A binder for this site on the DUF1330 domain-containing protein from Alphaproteobacteria must solve a mixed chemical problem. Small hydrophobic side chains lie among polar backbone groups, amides and charges of both signs, so covering the nonpolar surface risks cutting polar groups off from water without giving them new partners.

Target sequence: MSAFFIATATINNPEKVQEYARKAAETFAAHGGEFVVRGKLDAAFVGSADHQVVAVVRFPSKEALNAWYKSPEYQAIIPLRTEAADMRIVTYSVMA

Starting nanobody: QVQLQESGGGLVQAGGSLRLSCTTSGRTSGISQVSWFRQAPGEEREFVGAIRWSSGSTYYADSVKGRFTISRDNAKNTFYLQMNSLKTEDTAVYYCAALVRSPSRPTYFTLYWGQGTQVTVSS

The predicted pose of the binder on its target:
């Protein structure tokens, strides 16, 4: 396993975020993406947090993750994402 | 299940004010935010605004910014929509909805809806 993303979001329109989450999951599943965890912010123990929810999704490779993000099917739902939430998606490589 | 019940709807003249209430009950764990929507006859349901559960921050549709305010009571069971400077175009059925981040795997978020309360703004 060599790559994952962490998505953090502050939700604006809850109907749109519900729709986005469903469609997005279909797109990354097609590229081998699997949820590691989904969460709701409870507390910031150190520092501050500017988001409400988190999702961690792993991919078989960095190439699969990049291909997912650049895919026509994911790119097509970016306007929905923008309407739904203020979102940050950051990618990571697994360290050996 | 989260249960929601709106109240406070009625008839008001343009320029007037009205306060709606939304009472939540049942399993409230997992609520990420409480939102208000409205639906006028023959139109699609429109997002009005939301209050986020943890932070208490609010977010509003452009059409109501500066006129509508969302708040909650200290017990976090009742949420309010204060509507000021009402216009005839604000006439609609108003719904509250709770967004829940469910651990159930095929859905990542579930919206639970109240039954709605009618607001009529006369000229």
């Amino acid at each position: 396993m060599s790559a994952f993303f962490i998505a953090t979001a502050t939700i604006n329109n809850p109907e749109k975020v519900q729709e986005y989450a469903r469609k997005a999951a279909e797109t990354f599943a097609a590229h081998g993406g699997e949820f590691v965890v989904r969460g709701k912010l409870d507390a910031a123990f150190v520092g501050s947090a500017d988001h409400q929810v988190v999702a961690v999704v792993r991919f078989p490779s960095k190439e699969a993750l990049n291909a997912w993000y650049k895919s026509p099917e994911y790119q097509a739902i970016i306007p929905l994402r923008t309407e739904a939430a203020d979102m940050r998606i950051v990618t990571y490589s697994v360290m050996a | 299940q989260v249960q929601l019940q709106e109240s406070g709807g009625g008839l008001v003249q343009a320029g007037g004010s009205l306060r709606l209430s939304c009472t939540t009950s049942g399993r409230t764990s997992g609520i990420s935010q409480v939102s208000w929507f409205r639906q006028a006859p023959g139109e699609e349901r429109e997002f009005v605004g939301a209050i986020r559960w943890s932070s208490g921050s609010t977010y509003y549709a452009d059409s109501v910014k500066g006129r509508f305010t969302i708040s909650r009571d200290n017990a976090k069971n009742t949420f309010y929509l204060q509507m000021n400077s009402l216009k005839t175009e604000d006439t609609a059925v108003y719904y509250c909805a709770a967004l829940v981040r469910s651990p159930s795997r095929p859905t990542y978020f579930t919206l639970y809806w109240g039954q709605g309360t009618q607001v009529t703004v006369s000229s």

Numbering runs sequentially along each chain, without an antibody scheme. The binder uses all three CDR loops and part of its framework to meet the target. All structures here are models, and the effect of each change on binding is computed, not measured. Each candidate is built on and compared with the reference, the best design so far.

## Candidate 1

Q33Y, Y59V and Y108M alter one residue in each CDR. Binder Gln33 rests against target Ile11, Tyr59 against Asn12, and Tyr108 against Ala21, Phe35 and Arg38. Predicted affinity falls sharply, and the changes are dropped. No reliable bound structure emerges, so the three effects cannot be separated.

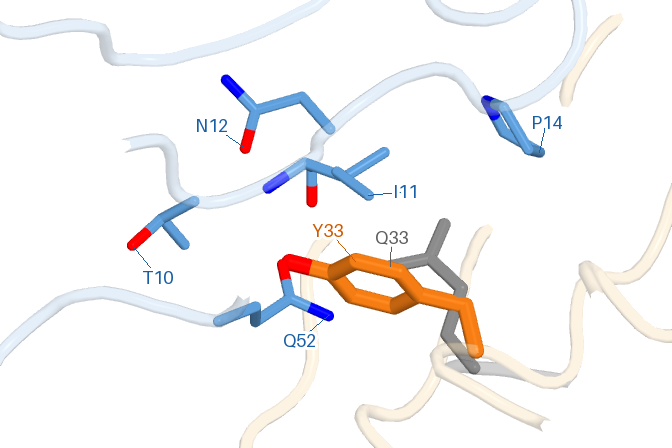
Q33Y, overlaid on the reference pose near target Ile11, Pro14 and Gln52, with the old side chain gray, the new one orange and target residues blue. Dashes in these pictures mark polar contacts in a single prediction; the text goes by what most predictions agree on, which may be fewer bonds.

## Candidate 2

I31R and S54T replace residues that only graze target Lys40 and Leu41, while Y108V removes the ring lying against Ala21, Phe35 and Arg38. The combination is computed to be strongly unfavorable, and the reference stands. The binder's placement is uncertain. Valine may be too short for that patch, but the other changes could also be responsible.

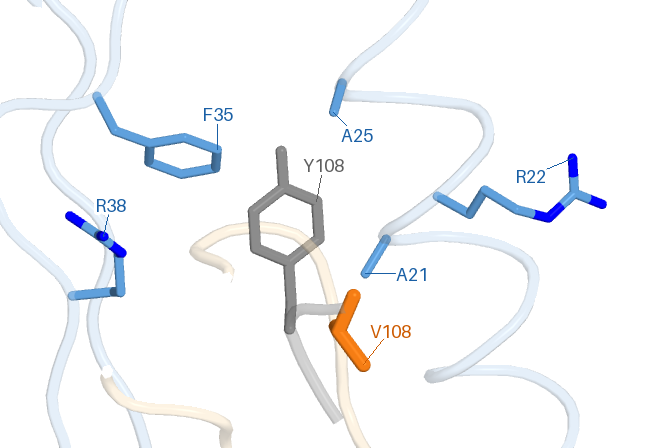
Y108V beside target Ala21, Phe35 and Arg38.

## Candidate 3

R52L and R101I make two arginines hydrophobic. Arg52 in CDR2 touches target Thr10 and Gln52 and hydrogen-bonds to Asn12 and the Ile11 backbone. Arg101 in CDR3 touches Val53 and bonds to the Val54 backbone.

Predicted affinity is essentially unchanged, so the reference stays. Leu52 keeps only the Gln52 contact, Ile101 lies against Gly39 and Lys40, and some packing elsewhere is lost. Binder Tyr59 now bonds to the Ile11 backbone, which may compensate.

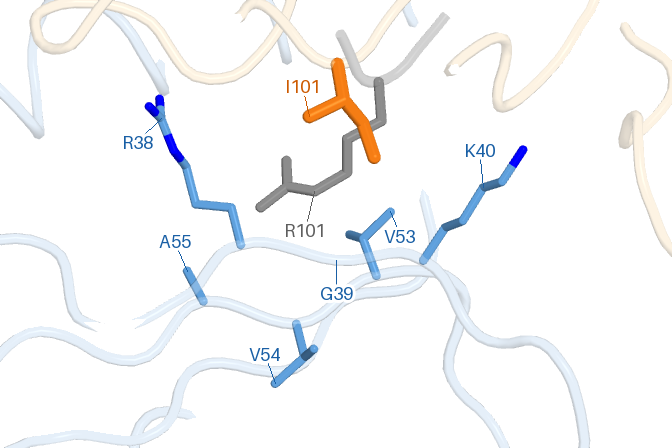
R101I among target Gly39, Lys40, Val53 and Val54.

## Candidate 4

R52M removes the group that bonds to target Ile11 and Asn12, and L111Q puts an amide where a CDR3 leucine covers Pro14, Glu15 and Gln18. The result is a large predicted loss, with no dependable model of the complex. Since Arg52 can be replaced in candidate 3, weaker nonpolar cover at position 111 is a plausible contributor.

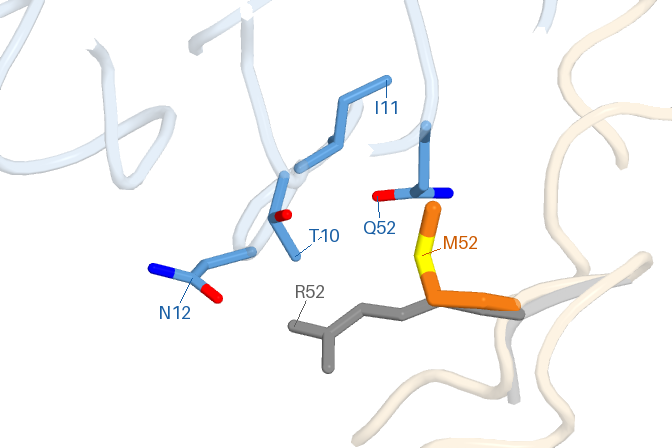
R52M, overlaid on the reference pose near target Thr10, Ile11, Asn12 and Gln52.

## Candidate 5

Q33T and R52Y alter two partners of target Ile11. R105Y replaces a CDR3 arginine that makes a backbone hydrogen bond with target Arg38 while holding a like charge near it. Predicted affinity drops steeply. The complex cannot be modelled with confidence, and any benefit from removing the repulsion is hidden.

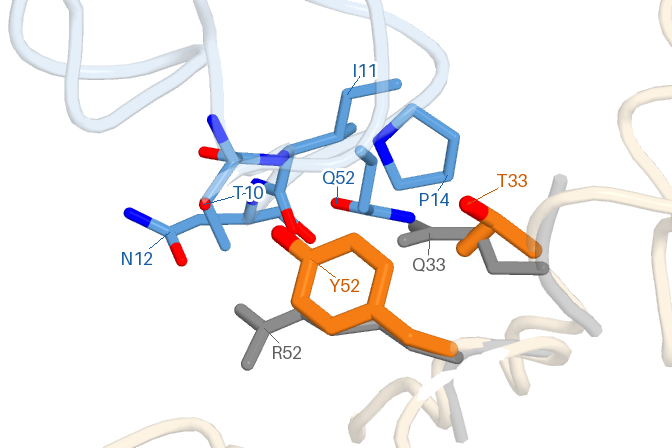
R52Y and Q33T, overlaid on the reference pose near target Ile11, Asn12 and Gln52.

## Candidate 6

R52D shortens the residue bonded to target Ile11 and Asn12 and reverses its charge. T107G removes a CDR3 side chain that brushes Arg22. The pair is computed to be highly unfavorable and yields no trustworthy pose. Aspartate cannot donate arginine's hydrogen bonds, and glycine may loosen the loop, so either could matter.

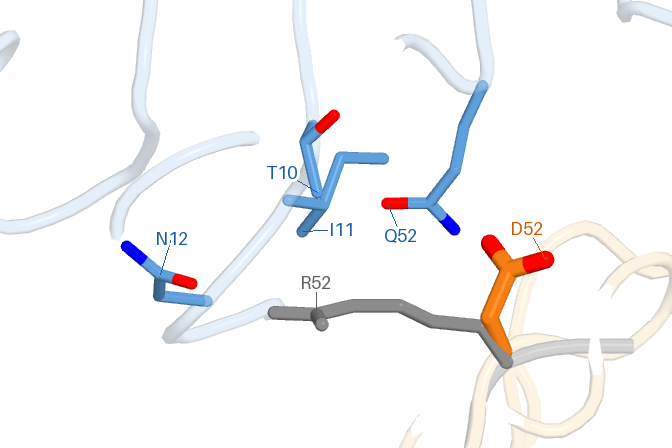
R52D, overlaid on the reference pose near target Thr10, Ile11, Asn12 and Gln52.

## Candidate 7

G30Y and S32V in CDR1 accompany Y108L. Gly30 skims target Lys40, Ser32 makes a backbone hydrogen bond with Gln52, and Tyr108 covers Ala21, Phe35 and Arg38.

Predicted affinity rises, and this candidate becomes the reference. Val32 keeps the hydrogen bond and adds packing against Gln52 and Val53. Leu108 retains the tyrosine's partners, and Tyr30 still hardly reaches Lys40. The added valine packing is a likely explanation, although no change is tested alone.

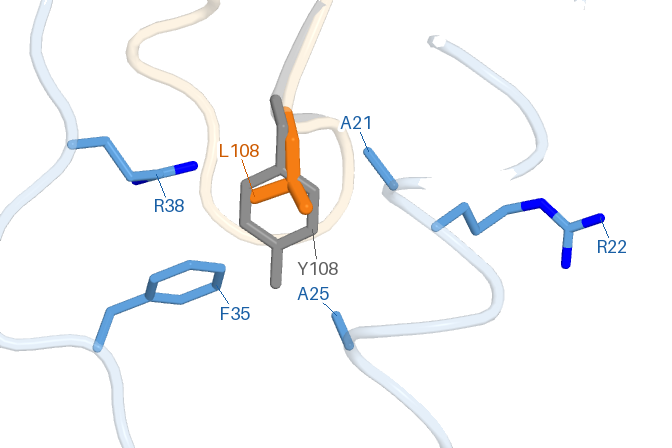
Y108L beside target Ala21, Phe35 and Arg38.

## Candidate 8

Y30M and S35I alter residues in only marginal contact with target Lys40 and Pro14, respectively. A large predicted loss follows, without a well-defined complex. Several binder residues already surround Pro14, so a branched isoleucine may find no room, though position 30 could contribute.

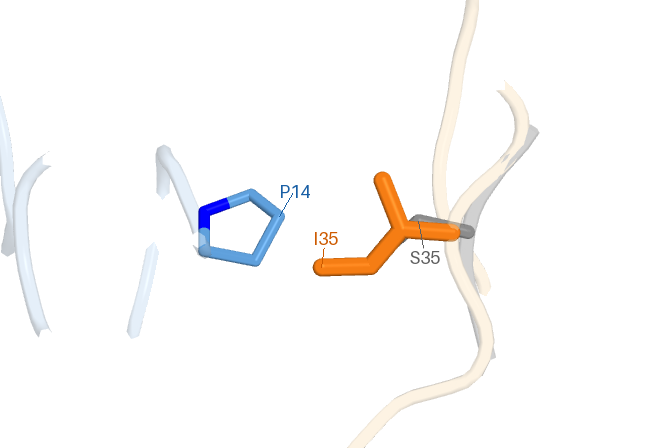
S35I, overlaid on the reference pose beside target Pro14.

## Candidate 9

S55D adds a negative charge at a CDR2 position with no lasting target contact. The change is computed to be about neutral and is not kept. Aspartate finds no stable partner either, consistent with a position outside the interface.

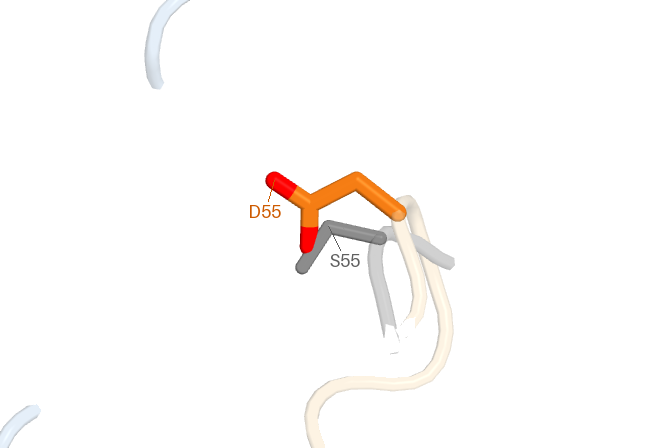
S55D, with no target residue close enough to draw.

## Candidate 10

R52W puts a bulky ring in place of the arginine bonded to target Ile11, Asn12 and Gln52. F109P replaces a CDR3 phenylalanine that touches Ile11, Val17, Gln18, Ala21 and Val53 and makes a backbone hydrogen bond with Gln18.

Predicted affinity falls far below the reference, and no convincing pose is found. Proline lacks both the aromatic ring and a backbone NH, so it could disrupt packing and bonding together. Tryptophan may add crowding.

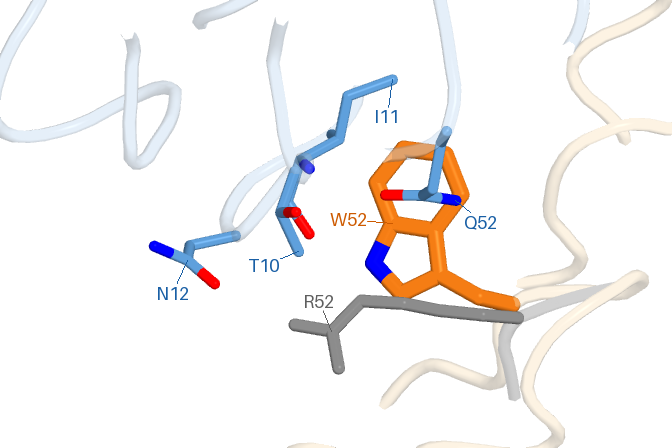
R52W, overlaid on the reference pose near target Thr10, Ile11, Asn12 and Gln52.

## Candidate 11

Q33N shortens the amide resting on target Ile11, and L108Y restores tyrosine where leucine meets Ala21, Phe35 and Arg38. The pair brings a predicted gain, and both changes are carried forward.

Asn33 hydrogen-bonds to Gln52 and the Ile11 backbone, suggesting that the shorter amide is better placed. Tyr108 packs only against Arg38, but binder Pro106 and Thr107 now reach Arg22, and Thr107 also meets Gln18. Two CDR1 backbone bonds to Lys40 are lost. Either change could account for the net benefit.

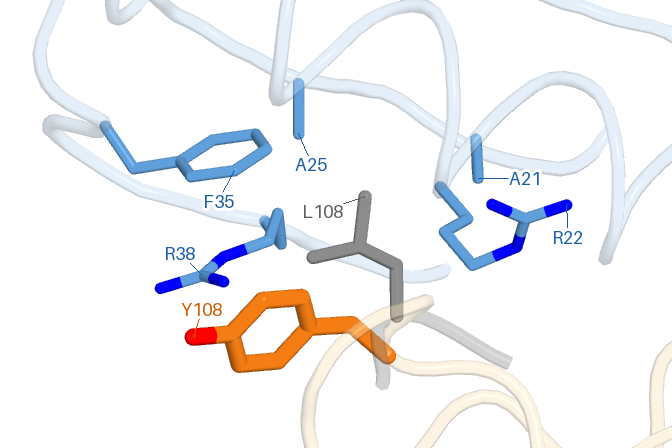
L108Y near target Ala21, Arg22, Phe35 and Arg38.

## Candidate 12

Y30G removes a ring that now lies against target Lys40, and N33I removes the amide bonded to Ile11 and Gln52. Predicted affinity holds roughly level, and the reference is retained. Ile33 packs against Ile11 and Pro14, and binder Ser29 regains a backbone bond with Lys40, amid other shifts. Nonpolar contact may be standing in for the lost hydrogen bonds.

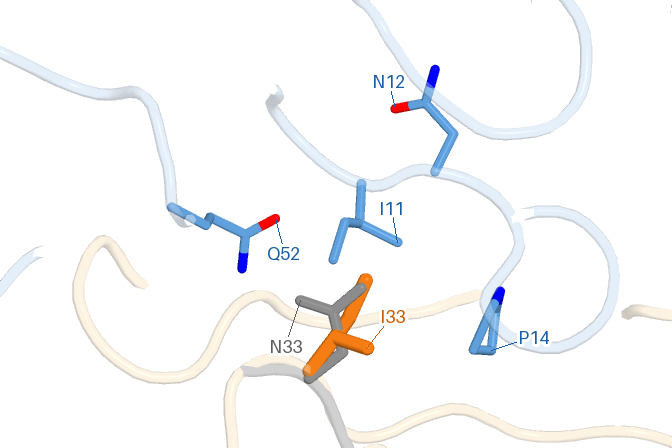
N33I near target Ile11, Asn12, Pro14 and Gln52.

## Candidate 13

P106E and L111F both lie in CDR3, where Pro106 touches target Arg22 and Leu111 touches Pro14 and Gln18. Together they are computed to be very unfavorable, leaving the binding geometry unresolved. Glutamate could in principle pair with Arg22, but losing proline's rigidity or crowding Pro14 with phenylalanine may cost more.

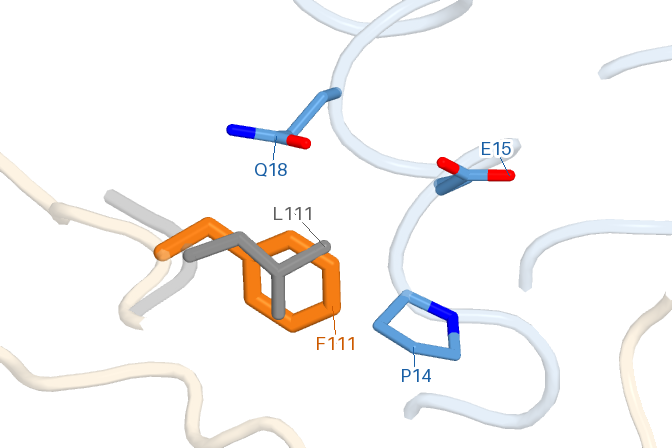
L111F, overlaid on the reference pose near target Pro14, Glu15 and Gln18.

## Candidate 14

R105S removes a positive CDR3 side chain that has no persistent target contact in the current reference. The change is computed to be favorable and gives the new reference.

Ser105 also has no steady partner. Its neighbor Pro106 gains a backbone hydrogen bond with target Arg38, while a few CDR3 packing contacts disappear. Removing a positive charge from a loop near target Arg22 and Arg38 may ease repulsion or let the loop settle differently.

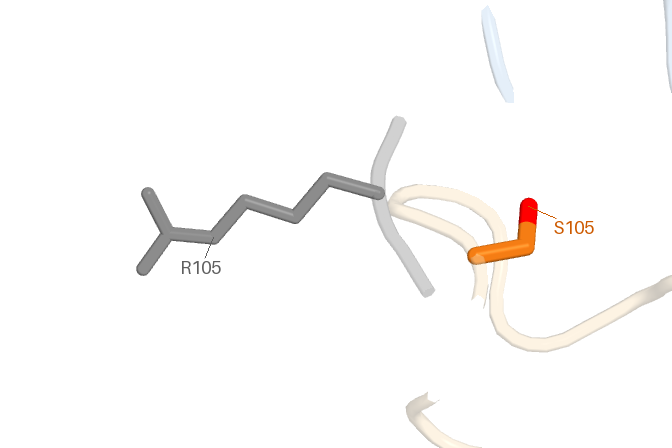
R105S, with no target residue close enough to draw.

## Candidate 15

L99I moves the branch point of a CDR3 side chain that sits against target Ile11 and Pro14. The predicted loss is large, and leucine stays. The modelled binder adopts a different pose, with Ile99 against Ala30 and Glu73. Because the two side chains match in size and are similarly hydrophobic, shape probably matters at the original site.

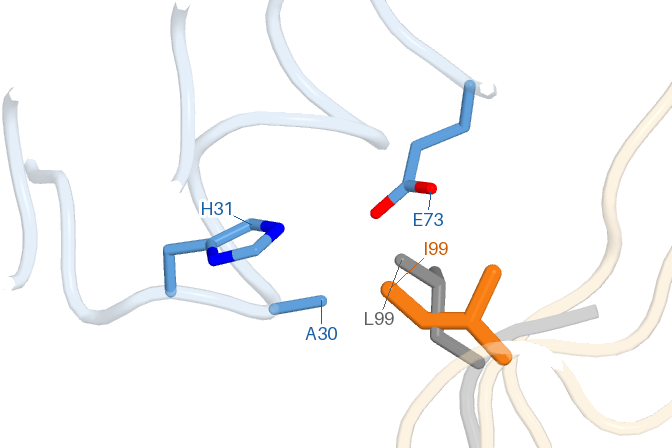
L99I, with the old binder overlaid on the new pose near target Ala30, His31 and Glu73.

## Candidate 16

R52D again replaces the arginine bonded to target Ile11 and Asn12, while F109Y adds a hydroxyl to the ring lying against Val17, Ala21 and Val53. Predicted affinity falls heavily. Neither new residue holds a stable contact, and binder Val32 and Asn33 lose their bonds to Gln52. The charge reversal, a hydroxyl in a nonpolar patch, or both may be responsible.

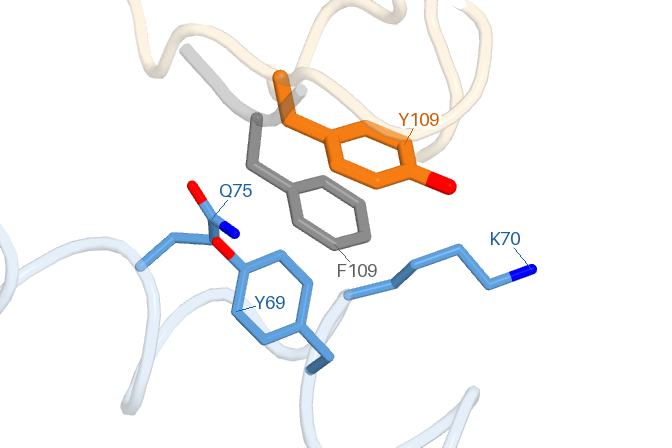
F109Y, with the old binder overlaid on the new pose near target Tyr69, Lys70 and Gln75.

## What the predictions favor

Candidate 14 is the best design overall. It differs from the start by G30Y, S32V, Q33N and R105S, which together give a large predicted gain and a confidently modelled interface.

Final sequence: QVQLQESGGGLVQAGGSLRLSCTTSGRTSYIVNVSWFRQAPGEEREFVGAIRWSSGSTYYADSVKGRFTISRDNAKNTFYLQMNSLKTEDTAVYYCAALVRSPSSPTYFTLYWGQGTQVTVSS

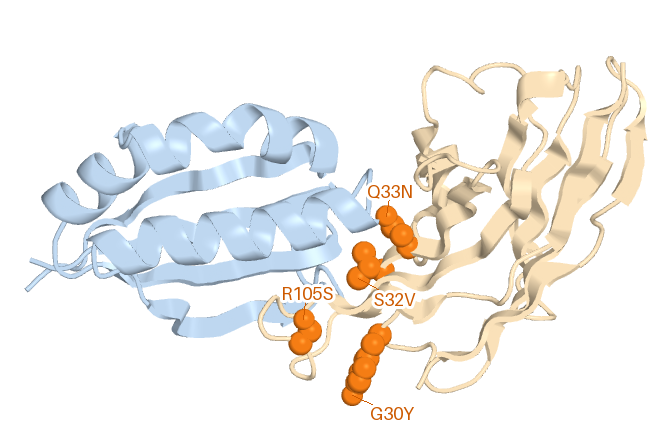
The final complex, with the target pale blue, the binder pale orange and side chains that differ from the start as orange spheres.

The predictions favor closely fitted hydrophobic cover. Binder Leu99 meets target Ile11 and Pro14, while Phe37, Phe47, Leu111 and the small Ser35 also surround Pro14. Phe109 covers Val17, Ala21 and Val53. Nearby, framework Arg45 forms a salt bridge with target Glu15, although no candidate tests it.

They also favor hydrogen-bond partners for target Asn12, Gln52 and the Ile11 backbone, supplied by binder Arg52, Asn33 and the backbone bond at Val32. In suitable combinations, position 33 accepts isoleucine, position 52 leucine, and position 108 leucine or tyrosine. At position 105, small neutral serine is preferred to arginine.

The clearest change to avoid is isoleucine at 99. Aspartate or aromatic residues at 52, added bulk at 35, and replacements of Phe109 or Leu111 also accompany large predicted losses, but always alongside other changes, so their individual costs remain uncertain.